Replacements in a minibinder against an STI1 domain-containing protein

The target is an STI1 domain-containing protein from an unclassified Candidatus Omnitrophota bacterium, and the sequence used here may be just one domain of it. The binding site is mostly helical, with many methionines, phenylalanines and aliphatic residues interspersed with lysines and glutamines.

Target sequence: MFGPMKDVMSQFQMVQRLMHNENFKAFIAHPKVQALFHDPEFKEVAKTKDFSKIMAHPKFANLTRDPEVASLMAKINPQDLMGK

Starting binder, 85 residues in three helices: DAALSPEGLSEADAREWREAAEEMLLDPFSGRNPRRMMALFERRMRNGESPNSPRFRKDFASFLGAFGISLLIVHHARKAAEAAA

Modelled complex:
Amino acid sequence: MFGPMKDVMSQFQMVQRLMHNENFKAFIAHPKVQALFHDPEFKEVAKTKDFSKIMAHPKFANLTRDPEVASLMAKINPQDLMGK
Amino acid sequence: DAALSPEGLSEADAREWREAAEEMLLDPFSGRNPRRMMALFERRMRNGESPNSPRFRKDFASFLGAFGISLLIVHHARKAAEAAA
């Protein structure tokens, strides 16, 4: 199907913008994000790379409610990543 | 762990992170979910939903969080494979 190939190229462009986004870079480096990434219980869930399981996990939900983490993510403008 | 910091995102590190993201997006099993979710956000915008709305921003932030953690997993696995070779 033409749509999946076209969407993948558009998504690579989004990844390029994301990797230069200072707030996303700060998110990856945030101590609480790093701690969750290294948490043995969560790491087993994250290895599945199943976004539904990751997004539903209680420790992930708690991370996204952290004031510092939430502030970083709130500063990432979807329009800047998905093209203007 | 230093390789996962913003200081580790020099041009060479940025290429490694981009390649990890491309591997993740092209994987026929694990890449399906992030590609599908990105397409759903694009469809929501095309259908008139404002990307500045509180709901859109909340959903998008949750997606970016999961994307970032999955990216950490793929990048770490690629670095481990390089060290083993």

All structures and binding effects described here are computed, and none has been measured. Replacements are always in the binder, and each mutant is built on and compared with the current lead, initially the starting design.

Mutant 1. E22A shortens a helix 1 glutamate that lies against target Phe12. Predicted affinity decreases sharply, and the design is dropped. The model no longer settles on a reliable binding mode, so there are no new contacts to interpret. Alanine may be too short to cover the aromatic ring as the glutamate's methylenes do.

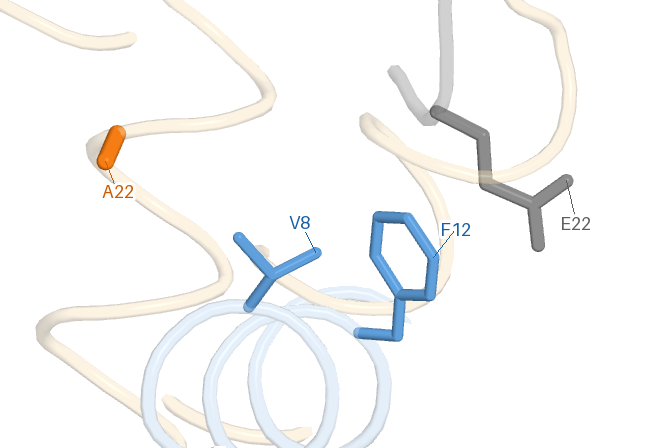
E22A is overlaid on the lead's pose near target Val8 and Phe12, with the old side chain gray, the new one orange and target residues blue, as in all the close-ups. Dashes in these pictures mark polar contacts in a single prediction; some don't hold up in repeat predictions, and the text doesn't count them.

Mutant 2. L72Y replaces a helix 3 leucine that contacts target Ile28 and Phe37. The replacement is predicted to be damaging and is not kept. Tyrosine retains both partners, and the binder even adds contacts with target Phe2, Met5 and Val33. The contacts do not explain the loss, though a rigid ring with a hydroxyl may fit this nonpolar patch less comfortably.

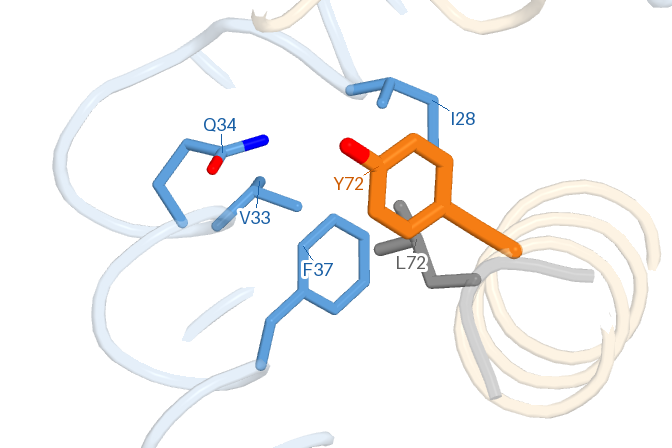
L72Y is shown with target Ile28, Val33, Gln34 and Phe37.

Mutant 3. R35E reverses the charge of a helix 2 arginine that rests on target Gln11 and makes a backbone hydrogen bond with it. Predicted affinity decreases, so the starting design stays in the lead. The binder docks differently, with its Glu35 against target Met19. A carboxylate may be unwelcome in the original location, though the changed pose makes a local explanation uncertain.

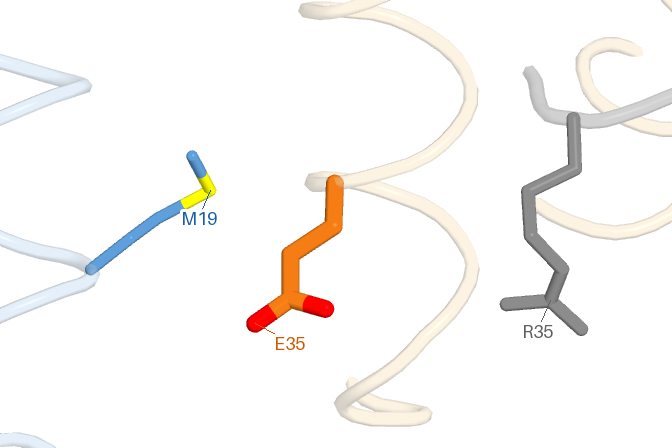
R35E is shown with target Met19, the earlier binder superposed on the mutant's pose.

Mutant 4. P34F replaces a helix 2 proline that touches target Phe51. This is predicted to be advantageous, and the mutant becomes the current lead. The new ring lies against target Gln11 and Met14, probably filling space that proline cannot reach. Binder Asn33 gains a hydrogen bond to the target's Lys49 backbone, and binder Met38 reaches target Met5, while contacts with target Ile76 and Leu81 recede.

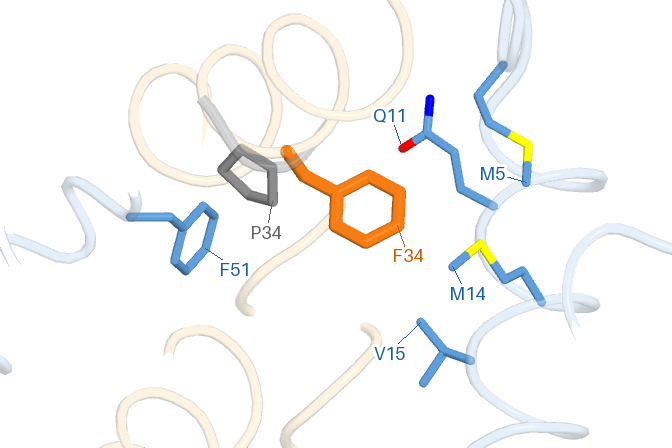
P34F is shown with target Met5, Gln11, Met14, Val15 and Phe51.

Mutant 5. R35S puts a small polar residue in place of the arginine, which in the current lead still leans on target Gln11. The predicted effect is severely damaging, and arginine stays. No dependable docked arrangement emerges. Serine may be too short to cover this edge of the interface, or may support the binder's helix less well.

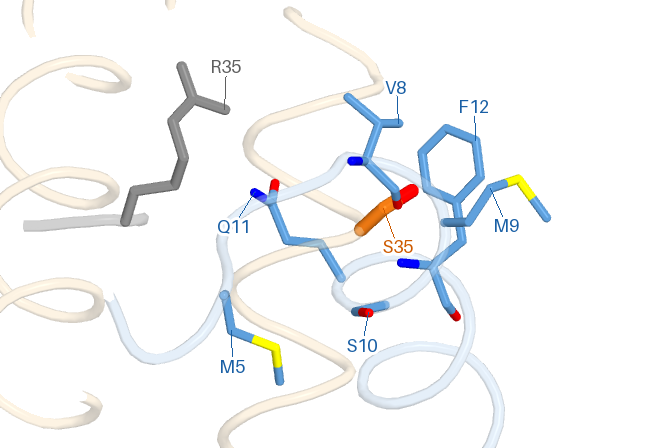
R35S is overlaid on the lead's pose beside target Met5, Val8, Met9, Ser10, Gln11 and Phe12.

Mutant 6. F29I/P51A/A77E changes a phenylalanine that grazes target Thr48, a loop proline against target Gln79, and an alanine with no consistent partner. Predicted affinity increases, and all three are carried forward. Binder Ile29, Ala51 and Glu77 only brush target Thr48, Pro78 and Lys47, respectively. An acid near the target's lysines could help, but these light contacts give no clear explanation and no single replacement can be credited.

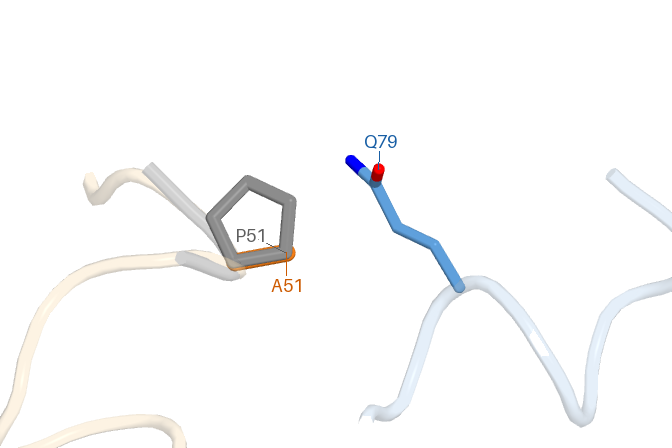
P51A is shown with target Gln79.

Mutant 7. S30G/L71A/H76R replaces residues that contact target Lys49, Met19 and Phe37, respectively. The combination is predicted to be advantageous and takes over as the current lead. All three positions now touch the target lightly or not consistently. However, binder Asp27 forms a salt bridge with target Lys49 and binder Trp17 meets target Met19, while binder Phe67 loses target Leu18. Trimming side chains may let neighbors settle better, although the individual contributions are unresolved.

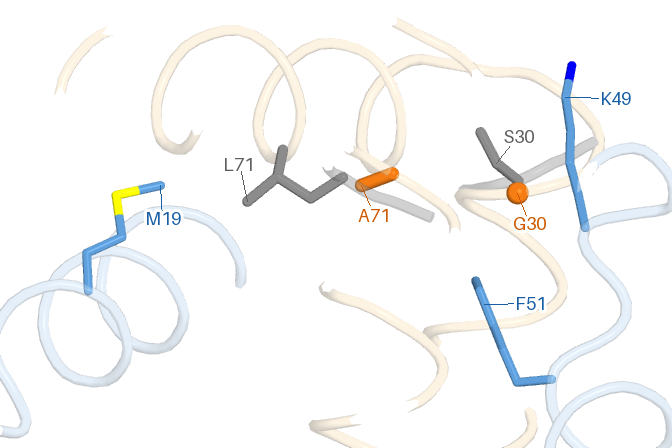
S30G and L71A are shown with target Met19, Lys49 and Phe51.

Mutant 8. L4M/E22I/A66M alters a loop leucine with no persistent contact, the glutamate on target Phe12, and a helix 3 alanine against target Ile54 and Phe60. Predicted affinity decreases, and the set is discarded. Binder Met4 stays unengaged, Ile22 hardly reaches target Phe12, and Met66 adds target Phe51 and Met55. Nearby, binder Ile69 and Ser70 lose target Phe42 and Ala46. Crowding at position 66 and poorer coverage by position 22 are both plausible causes.

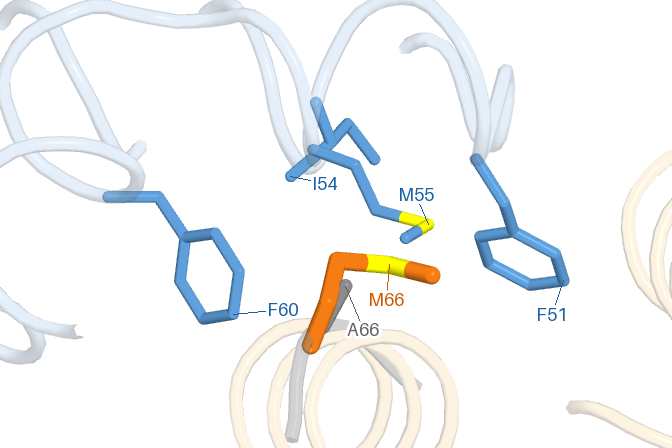
A66M is shown with target Phe51, Ile54, Met55 and Phe60.

Mutant 9. W17L replaces a helix 1 tryptophan lying against target Leu18, Met19 and Phe24. Here predicted affinity increases, giving a new lead. Leucine keeps target Met19 and Phe24 and trades Leu18 for Ile28. Binder Ala21 also meets target Met19, and binder Glu22 hydrogen bonds to target Gln16. The smaller hydrophobe probably lets helix 1 seat more snugly.

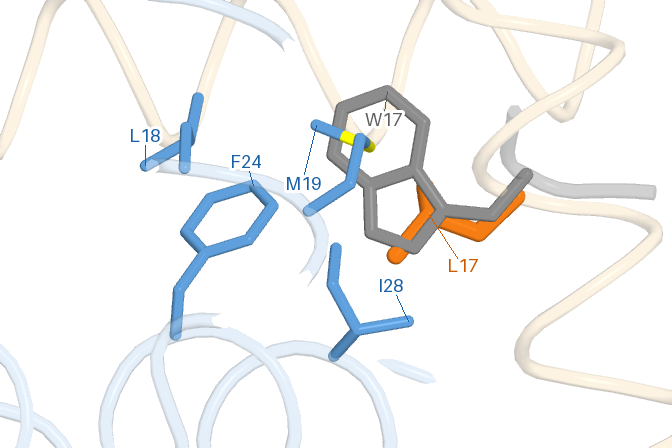
W17L is shown with target Leu18, Met19, Phe24 and Ile28.

Mutant 10. I69L moves the branch point of a helix 3 side chain surrounded by target Phe27, Val33, Phe37, Phe42 and Phe60. The replacement is predicted to be tolerated, but brings no gain and is not adopted. Leucine keeps all these partners except Phe27, and binder Ser70 gains a hydrogen bond to the target's Ala46 backbone. This aromatic pocket apparently accepts either isomer.

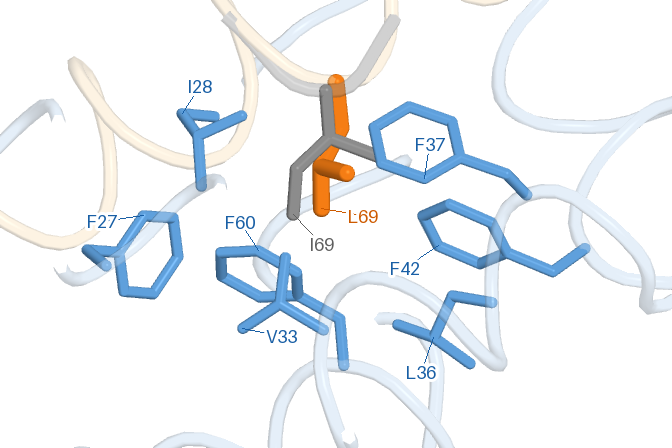
I69L is shown with target Phe27, Ile28, Val33, Leu36, Phe37, Phe42 and Phe60.

Mutant 11. P6S/R35Y/L72M replaces a loop proline now without a regular partner, the arginine on target Gln11, and the leucine on target Phe37. Predicted affinity is essentially unchanged, as is the lead. Binder Ser6 remains free, Tyr35 turns to target Lys6, and Met72 keeps target Phe37. Unless opposing effects cancel, position 35 can do without its positive charge here, and flexible methionine can stand in for leucine at 72.

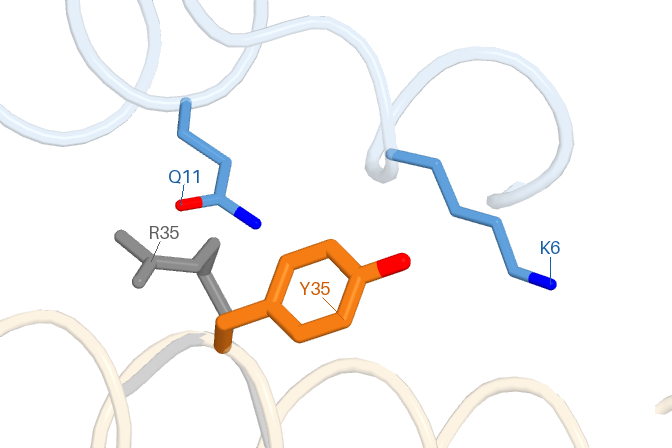
R35Y is shown with target Lys6 and Gln11.

Mutant 12. M38R introduces a charge at a helix 2 methionine that contacts target Met5 and Met14. It is predicted to be tolerated, with no advantage over the current lead, which stays. Arginine loses target Met5, but lies along Gln11 and Met14 and hydrogen bonds to Ser10. Its aliphatic stem and the new polar contact may make up for the lost packing.

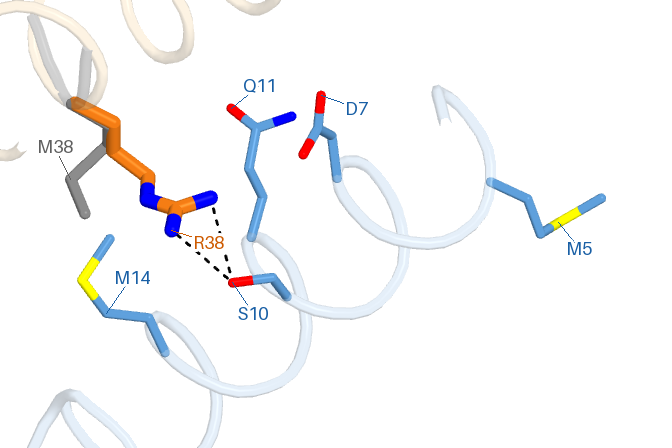
M38R is shown with target Met5, Asp7, Ser10, Gln11 and Met14.

Mutant 13. R35Q exchanges the arginine on target Gln11 for a neutral amide. Predicted affinity holds level, and the lead keeps its arginine. Glutamine only skims target Lys6 and Gln11, while binder Phe56 and Phe60 pick up target Phe2. In this background, neither a positive charge nor close packing at position 35 appears essential.

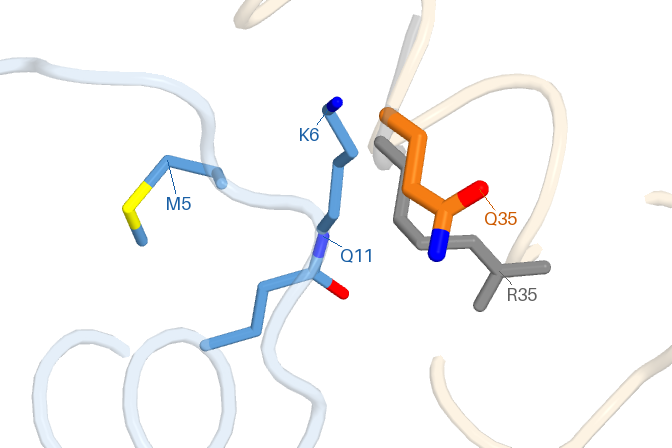
R35Q is shown with target Met5, Lys6 and Gln11.

Mutant 14. F63K/F67Q/L72Q makes three helix 3 hydrophobes polar. Binder Phe63 contacts target Phe51 and Met55, Phe67 contacts target Val15 and Phe51, and Leu72 contacts target Phe37. Predicted affinity decreases steeply, and the mutant is rejected. Binder Lys63 retains only target Met55, Gln67 only target Phe51, and Gln72 still meets target Phe37. Placing polar groups against this greasy surface probably costs hydration with little in return, though the loss cannot be divided among the three.

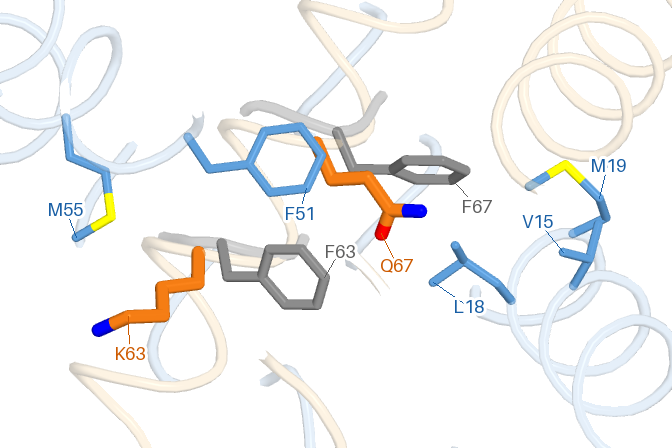
F67Q and F63K are shown with target Val15, Leu18, Met19, Phe51 and Met55.

Mutant 15. A14V enlarges a helix 1 alanine that just reaches target Lys25. The change is predicted to be tolerated but no better, and is left behind. Valine makes only glancing contact with target Met19 and Lys25, and binder Ala21 shifts from target Met19 to Val15. The position seems too peripheral for the added bulk to matter.

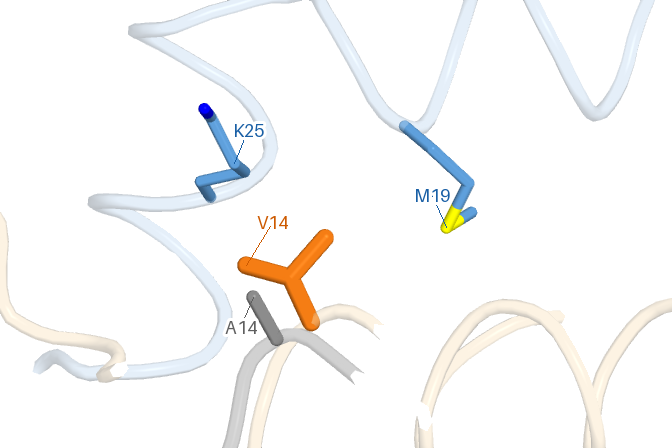
A14V is shown with target Met19 and Lys25.

Mutant 16. I29W/R35L/E42F replaces residues that rest on target Lys49, Gln11 and Met5, respectively. There is no appreciable change in predicted affinity, and the lead stands. Binder Trp29 keeps target Lys49 and hydrogen bonds to the backbone of target Thr48, Leu35 keeps target Gln11, and Phe42 finds no lasting partner. Binder Met38 also loses target Met5, so gains and losses may offset each other.

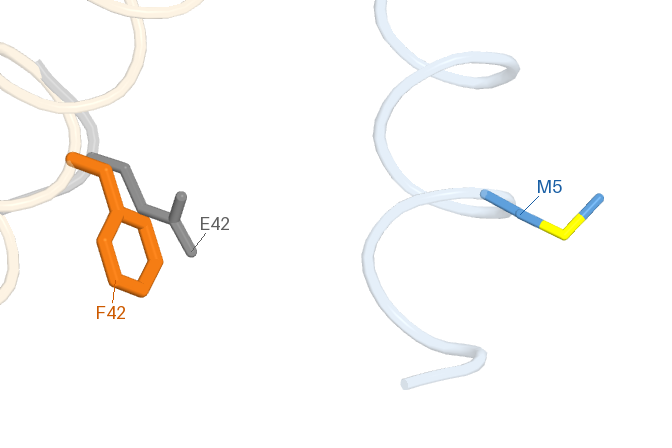
E42F is shown with target Met5.

The best design overall is mutant 9, which carries W17L/F29I/S30G/P34F/P51A/L71A/H76R/A77E. Its predicted affinity is far higher than that of the starting design, and its interface is modelled with confidence.

Final binder sequence: DAALSPEGLSEADARELREAAEEMLLDPIGGRNFRRMMALFERRMRNGESANSPRFRKDFASFLGAFGISALIVHRERKAAEAAA

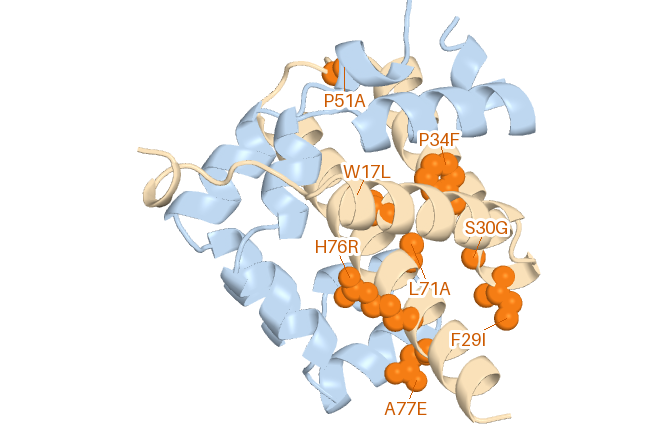
The final complex is shown with the target pale blue, the binder pale orange and the side chains that differ from the start as orange spheres.

For this target, the predictions favor a broad hydrophobic face with carefully sized side chains. On binder helix 3, Phe63 and Phe67 cover target Phe51, isoleucine or leucine at 69 fills the aromatic pocket, and leucine or methionine at 72 meets target Phe37. Two gains trace to single replacements: phenylalanine at binder position 34, against target Gln11, Met14 and Val15, and leucine in place of tryptophan at 17, against target Met19, Phe24 and Ile28.

Around that face, the predictions favor keeping binder Glu22, which covers target Phe12 and hydrogen bonds to target Gln16. Binder Asp27 and Glu77 form salt bridges with target Lys49 and Lys43 in the final model, although neither is tested alone. Binder positions 14 and 38 allow some variation, and position 35 accepts arginine or glutamine and, alongside other replacements, tyrosine or leucine. The predictions argue against alanine at 22, serine or glutamate at 35, tyrosine at 72 and a polar helix 3 face, and they suggest caution about enlarging Ala66.